Client: Which surface of the target does the binder cover?

Consultant: The target is a bacterial ACT domain-containing protein, and the binder, a 64-residue minibinder, lies across a helix, a neighbouring strand and nearby loops. Every structure and outcome here is a computational prediction, not a measurement.

Client: These are the sequences.

Target: MSSGDGSSTSFETMRGRDYPTIRQFTVFLENRVGQLLEVVRRFEGTGIRIVALSISDSAECAFVRFLVSHPERGREILERAGLAIIESDLIGVELPEGGQPLLQICSALLQAEINIIQAYPLIFRPHGEPAVAIMVDNTEQALETLARKGFRMITEGDLLDSMG

Starting binder: GIPMTFSVEELRVVIEAMLSIAKRRGVDEDYDIIEDFANEIAESDDPEKVEMAKEYLEEIKRLR

Backbone model:
């Protein structure tokens, strides 16, 4: 019998469901609407969902940061499109209950002397609550700090489950 | 097409990103592309997608 049949793991990522960070792709595009739409249309019919998207632009170019439900398949799609991509590890964290959830996250990281480099929301609720993806200057320390303070993290498996 | 594949939430995020670029550039051709995409979404069988598309078509009229 052949080993390597992934029928029970057909949707799993190479890093596994419990991997504690999630993967952002950054692509650089001409600063025009048509090029963004072309990239998004590459995901049509693939079953891969866009989990979060953020754009930074200038007069001459834009870069698009996004998370997808299956990072290895997403990378293949972007590579087949001929796009140069940058991969980054982000921390997905559920917004805590209370009046100022972003302030709670920022305060926890500030107390640990960890800087937030970027942040943007997820477009679905992996555990029924809103969540954000953050990039920090010390990922391992941030994961430990947030876990110790009782925040709920979003794993690669949580994003994979959004494929429906 | 994309309207049948993507959720309402995914389509909203995409359109908002397209609008961000269009507002910065200030060229009519960008809005034409967004309108064509929104019209495609408005042909969907999903009432939620249709309503969202109509909202963006109205917003684009105000922006142009």
């Amino acid at each position: 019998m052949s080993s390597g049949d992934g029928s029970s793991t057909s949707f799993e990522t190479m890093r596994g469901r419990d991997y504690p960070t999630i993967r952002q792709f950054t692509v650089f595009l001409e600063n025009r609407v048509g090029q963004l739409l072309e990239v998004v249309r590459r995901f049509e019919g693939t079953g891969i969902r866009i989990v979060a998207l953020s754009i930074s632009d200038s007069a001459e170019c834009a870069f698009v940061r996004f998370l997808v439900s299956h990072p290895e398949r997403g990378r293949e799609i972007l590579e087949r499109a001929g796009l140069a991509i940058i991969e980054s590890d982000l921390i997905g964290v559920e917004l805590p209950e209370g009046g100022q959830p972003l302030l709670q996250i920022c305060s926890a990281l500030l107390q640990a002397e960890i800087n937030i480099i970027q942040a943007y929301p997820l477009i679905f609720r992996p555990h029924g609550e809103p969540a954000v993806a953050i990039m920090v200057d010390n990922t391992e320390q941030a994961l430990e700090t947030l876990a110790r303070k009782g925040f709920r993290m979003i794993t690669e498996g949580d994003l994979l489950d959004s494929m429906g | 097409g994309i309207p049948m594949t993507f959720s309402v939430e995914e389509l909203r995020v995409v359109i908002e990103a397209m609008l961000s670029i269009a507002k910065r550039r200030g060229v009519d051709e960008d809005y034409d592309i967004i309108e064509d995409f929104a019209n495609e979404i408005a042909e969907s069988d999903d009432p939620e997608k249709v309503e969202m598309a109509k909202e963006y078509l109205e917003e684009i009229k105000r922006l142009r």

What happens with the binder replacements Met18Glu and Arg24Phe? Met18 rests on target Val33 and Leu37, and Arg24 forms a salt bridge with target Asp57.

Consultant: Predicted affinity falls sharply. Glu18 hydrogen-bonds to the target backbone but brings a charge among hydrophobic side chains, while Phe24 gives up the salt bridge. Either could be costly.

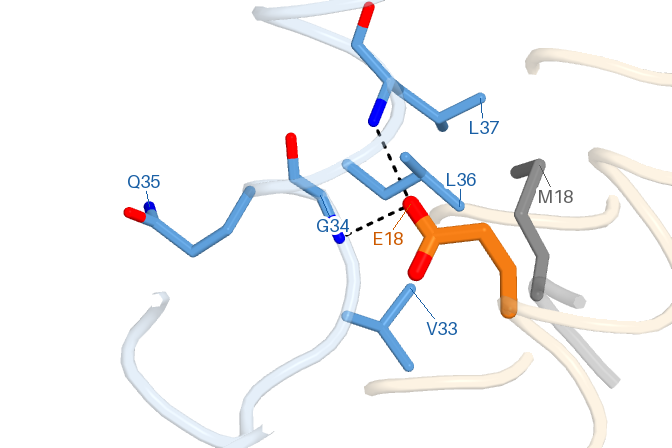
Met18Glu near target Val33, Gly34 and Leu37, with the old side chain gray, the new one orange and target residues blue. These views use one predicted model apiece and draw its polar contacts as dashes; the description keeps to bonds found in a majority of the models.

Client: And Ile2Val with Ala17Val? Ile2 touches target Arg41 and Glu44; Ala17 touches target Ile55.

Consultant: The modelled interaction gets stronger, making this the parent sequence. Val2 only grazes Glu44, but Val17 reaches target Leu36, Leu53 and Ile55. That hydrophobic packing may help, though the replacements aren't tested separately.

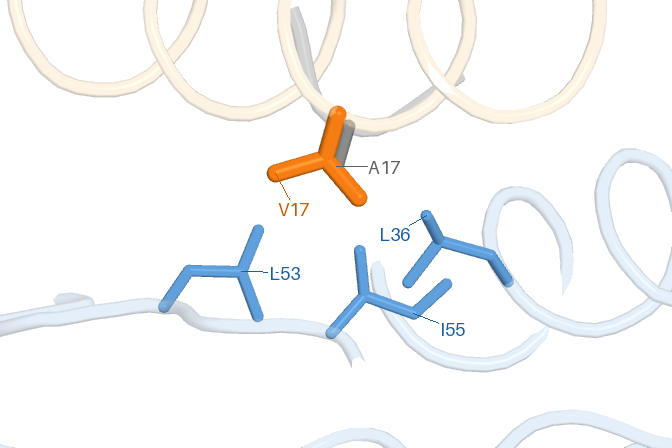
Ala17Val beside target Leu36, Leu53 and Ile55.

Client: What about Glu10Trp and Asp30Phe? Glu10 pairs with target Arg49 and hydrogen-bonds to the backbone of target Ile50. Asp30 lies against target Val33.

Consultant: Predicted affinity falls steeply, and the binder has no reliable placement. Bulky rings may not fit where these small acids sit, but there are no contacts to confirm that.

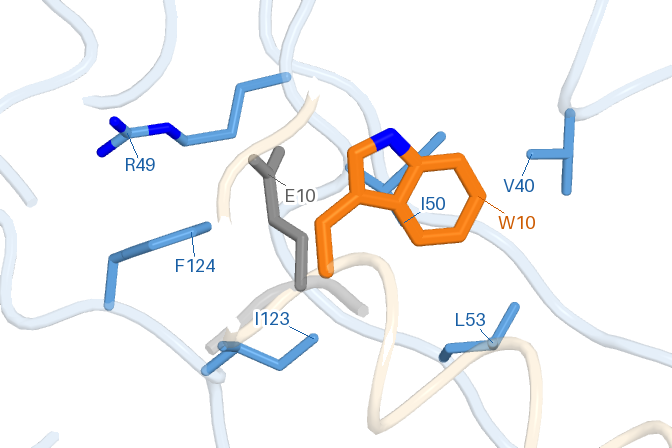
Glu10Trp near target Arg49, Ile50 and Ile123.

Client: Suppose a design combines Thr5Val, Ile21Leu and Glu40Tyr. Thr5 hydrogen-bonds to the backbone of target Gly45, Ile21 contacts target Arg32, Val33 and Ile55, and Glu40 pairs with target Arg41.

Consultant: The modelled interaction gets weaker. Leu21 trades Arg32 for Leu36, Val5 loses steady contact, and Tyr40 merely brushes Arg41. The lost hydrogen bond and salt bridge are plausible causes.

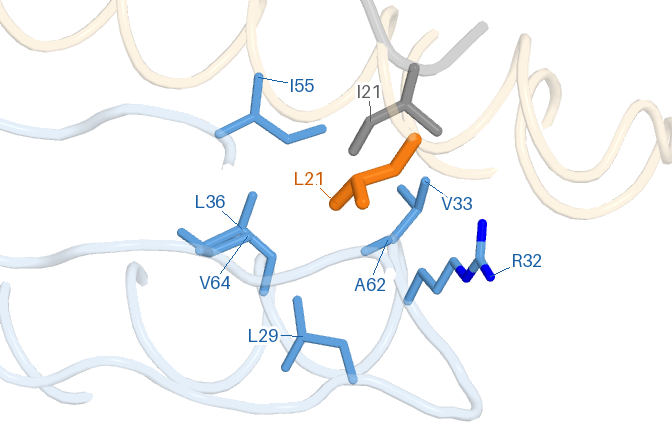
Ile21Leu among target Arg32, Val33, Leu36 and Ile55.

Client: How do Glu10Tyr and Val17Thr fare? Glu10 holds target Arg49 and Ile50, and Val17 sits on target Leu36, Leu53 and Ile55.

Consultant: There is a large fall in predicted affinity. Tyr10 leans on target Val40, Ile50 and Ile123 without glutamate's polar bonds. Thr17 keeps valine's neighbours but puts a hydroxyl among them, which probably suits that greasy patch poorly.

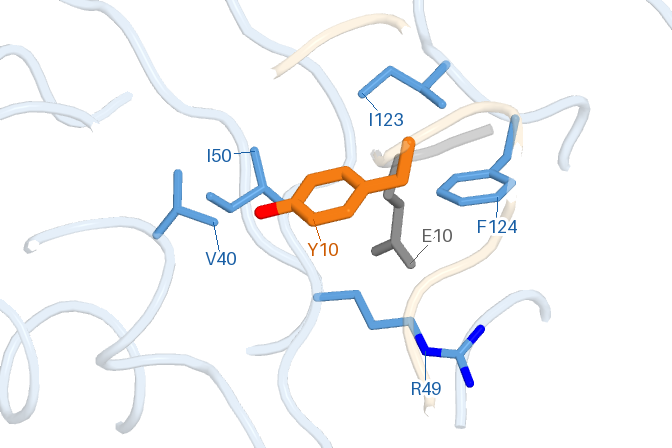
Glu10Tyr beside target Val40, Arg49, Ile50 and Ile123.

Client: And Phe37Leu with Glu40Tyr, in the binder's second helix? Phe37 covers target Leu37, and Glu40 bridges to target Arg41.

Consultant: The modelled interaction weakens. Leu37 on the binder hardly reaches target Leu37, and Tyr40 finds no steady partner. This helix seems to lose both packing and charge pairing.

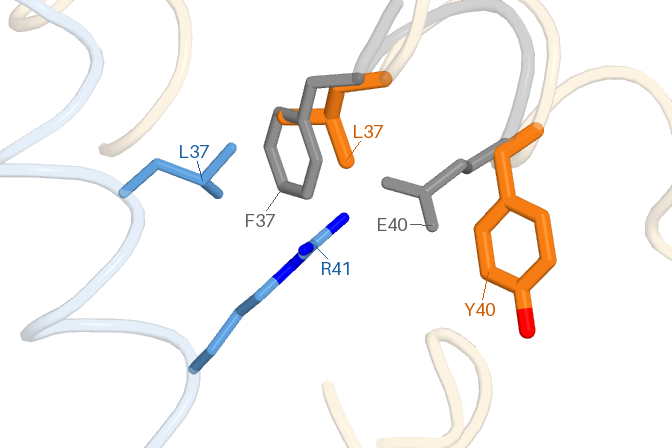
Phe37Leu and Glu40Tyr opposite target Leu37 and Arg41.

Client: What of Glu10Leu and Ile21Phe? Glu10 engages target Arg49 and Ile50; Ile21 lies on target Arg32, Val33 and Ile55.

Consultant: Predicted affinity falls. Phe21 spreads onto target Asn31, Leu36 and Ala62, while Leu10 touches Ile50 and Ile123 without polar bonds. Binder Thr5 also loses its Gly45 hydrogen bond, so the extra packing apparently fails to cover the losses.

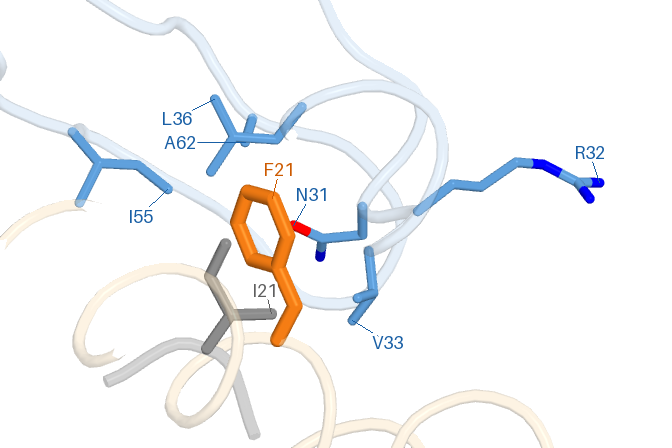
Ile21Phe among target Asn31, Arg32, Val33, Leu36, Ile55 and Ala62.

Client: Now Gly1Arg and Glu40Ala. Gly1 has no steady partner in the parent sequence, while Glu40 pairs with target Arg41.

Consultant: This gives a weaker modelled interaction. Neither new residue holds onto the target, so the missing salt bridge is the likeliest explanation.

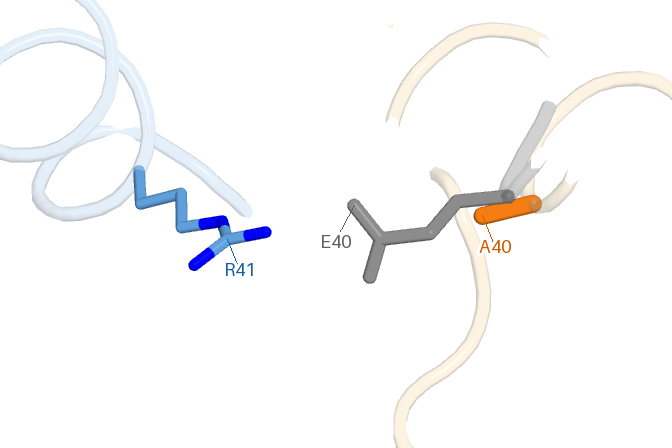
Glu40Ala opposite target Arg41.

Client: What do Ile21Thr and Asp30Asn do? Both old residues touch target Val33, and Ile21 also reaches Arg32 and Ile55.

Consultant: Predicted affinity falls a long way. Asn30 adds a hydrogen bond to the Val33 backbone, but Thr21 retains only Val33. Threonine is probably too small and polar to span the gap to the strand.

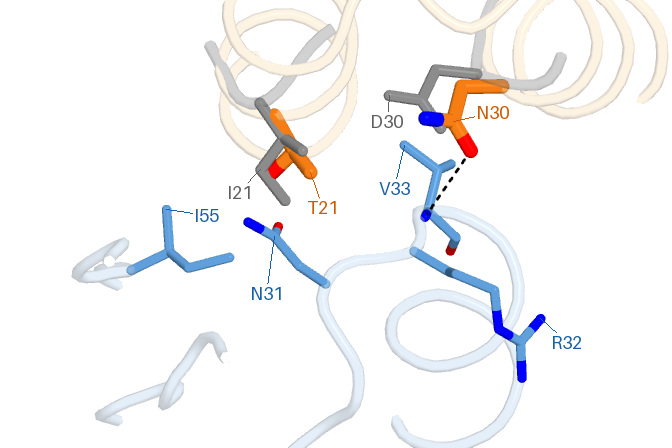
Ile21Thr and Asp30Asn near target Arg32, Val33 and Ile55.

Client: And Met18His with Asp30Tyr? Met18 lies across target Val33, Leu36 and Leu37, with Asp30 also on Val33.

Consultant: The modelled interaction gets much weaker, with no dependable binding arrangement. Rigid rings might crowd the start of the target helix, though that is conjecture.

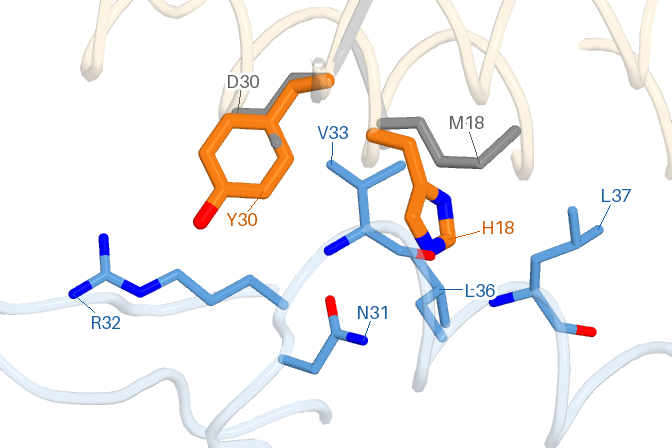
Met18His and Asp30Tyr laid onto the parent sequence's pose, near target Val33, Leu36 and Leu37.

Client: Consider Gly1Asn, Val13Met and Val17Tyr. Gly1 is free, Val13 contacts target Leu53 and Ile123, and Val17 contacts target Leu36, Leu53 and Ile55.

Consultant: Predicted affinity falls heavily, and the binder's position becomes uncertain. Larger side chains at 13 and 17 could plausibly prop its first helix away from the target.

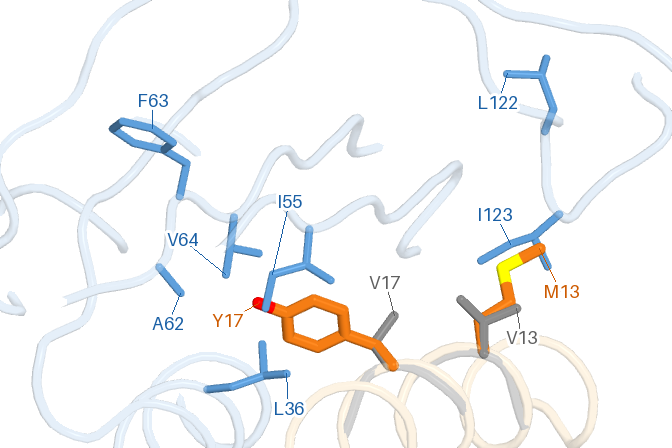
Val17Tyr and Val13Met laid onto the parent sequence's pose, near target Leu36, Ile55 and Ile123.

Client: What about Glu9Gly and Arg24Leu? Glu9 skims target Ile123, and Arg24 bridges to target Asp57.

Consultant: The modelled interaction is weaker. Gly9 still skims Ile123, and Leu24 touches target Asp57 and Ser58 without a complementary charge. That may explain it, though glycine can also loosen a helix.

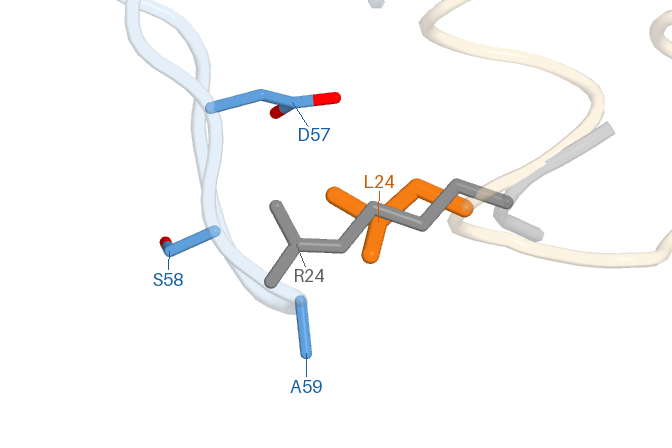
Arg24Leu beside target Asp57, Ser58 and Ala59.

Client: And Glu9Phe, Glu10Gln and Ser20Thr? Glu9 and Ser20 lightly touch target Ile123 and Ile55 respectively, while Glu10 bonds to target Arg49 and Ile50.

Consultant: Predicted affinity drops sharply, and no trustworthy complex emerges. Glutamine keeps glutamate's shape, hinting that the charge matters, but the other replacements could be responsible.

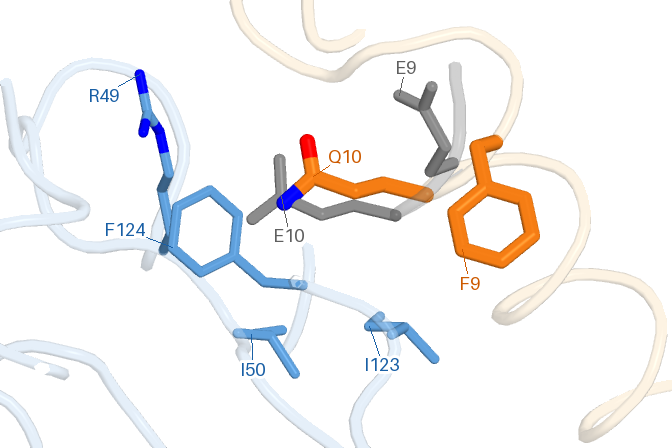
Glu10Gln and Glu9Phe near target Arg49, Ile50 and Ile123.

Client: How about Glu9Ser, Glu10Ala and Glu40Met? These glutamates respectively skim target Ile123, bond to Arg49 and Ile50, and pair with Arg41.

Consultant: A far weaker modelled interaction results, again without a reliable placement. Removing acids that face the target's arginines probably costs anchoring in both binder helices.

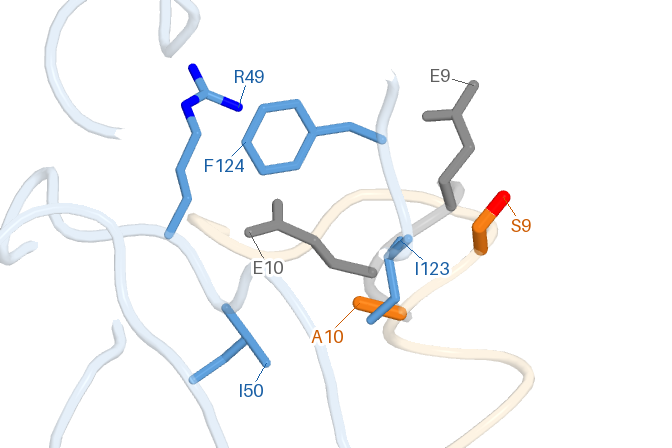
Glu10Ala and Glu9Ser near target Arg49, Ile50 and Ile123.

Client: Take Gly1Lys, Glu10Leu and Arg24Leu. Gly1 is unattached, Glu10 holds target Arg49 and Ile50, and Arg24 holds target Asp57.

Consultant: Predicted affinity falls. Lys1 grazes target Arg41, Leu10 rests on Ile50, and Leu24 scarcely meets Ser58. Hydrophobic contact seems a poor substitute for the polar bonds lost.

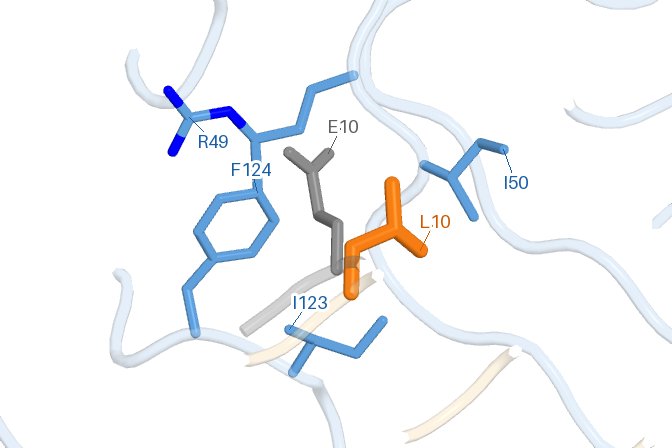
Glu10Leu beside target Arg49, Ile50 and Ile123.

Client: What happens with Gly1Ser, Thr5Ser and Met18Ala? Gly1 is free, Thr5 bonds to target Gly45 and Arg49, and Met18 covers target Val33, Leu36 and Leu37.

Consultant: Predicted affinity rises, and this becomes the parent sequence. Ser1 stays free, Ser5 keeps the Gly45 hydrogen bond, and Ala18 touches only Val33. Binder Glu10 settles against Ile50 but loses its Arg49 salt bridge, so that pairing appears dispensable. Smaller side chains may seat better, though the contacts don't explain the gain.

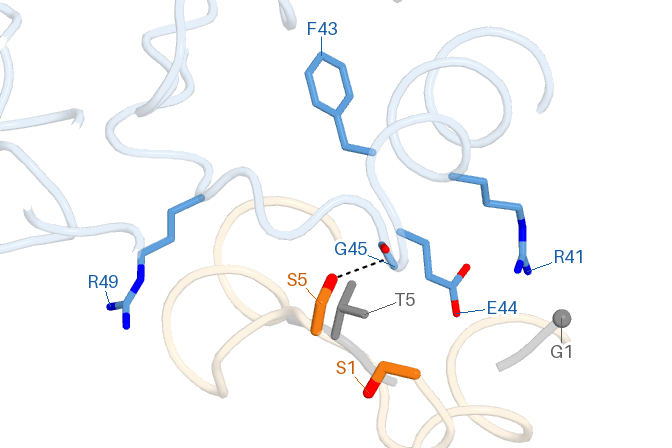
Thr5Ser and Gly1Ser near target Glu44, Gly45 and Arg49.

Client: And Val17Ala with Ile33Leu? Val17 contacts target Leu36, Leu53 and Ile55; binder Ile33 contacts target Val33 and Gly34.

Consultant: The modelled interaction gets stronger, and both replacements are kept. Ala17 only brushes its neighbours, and Leu33 stays on Val33. The contacts offer no clear reason, but valine's extra packing at 17 is evidently not essential.

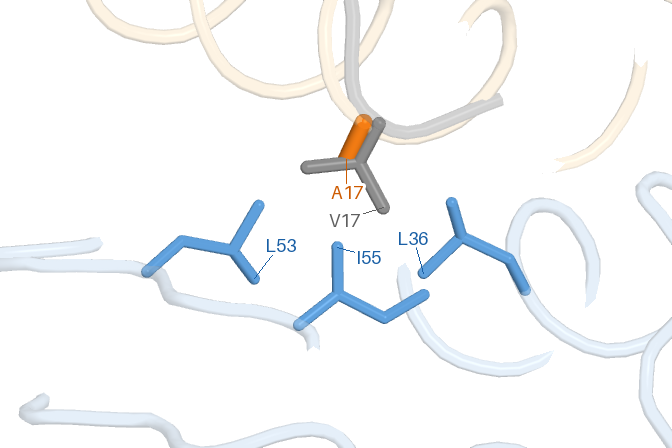
Val17Ala beside target Leu36, Leu53 and Ile55.

Client: Which design is best overall?

Consultant: That one. It differs from the start by Gly1Ser, Ile2Val, Thr5Ser, Met18Ala and Ile33Leu, with much higher predicted affinity and a confidently modelled interface.

Its sequence is: SVPMSFSVEELRVVIEAALSIAKRRGVDEDYDLIEDFANEIAESDDPEKVEMAKEYLEEIKRLR

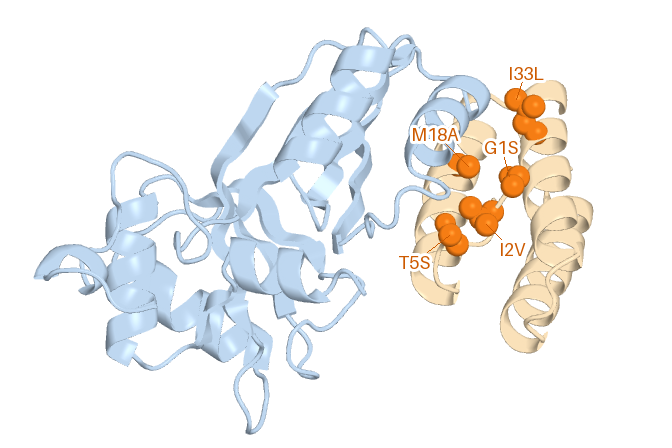
The whole final complex, with the target pale blue, the binder pale orange and side chains that differ from the start as orange spheres.

Client: So what does this target want from a binder?

Consultant: The predictions favor a hydrophobic face. Binder Phe6 and Val14 cover target Val40, Val13 meets Leu53 and Ile123, Ile21 spans Val33 to Ile55, and Phe37 covers Leu37. Binder Ala18, Leu33 and Ile34 gather around target Val33. Alanine or valine suits position 17, and alanine suffices at 18.

Around that face, they favor polar anchors: a hydroxyl at 5 for the Gly45 backbone, Glu10 for the Ile50 backbone, Arg24 for Asp57 and Glu40 for Arg41. Binder Arg25 and Asp30 also bond to the target backbone, at Asn31 and Val33.

Most of these positions are tested only in combination, and some not at all, so individual credit is uncertain. Still, the predictions argue against aromatic rings at 10, 17 or 30, polar side chains at 17, 18 or 21, and trading the charged anchors for hydrophobic residues.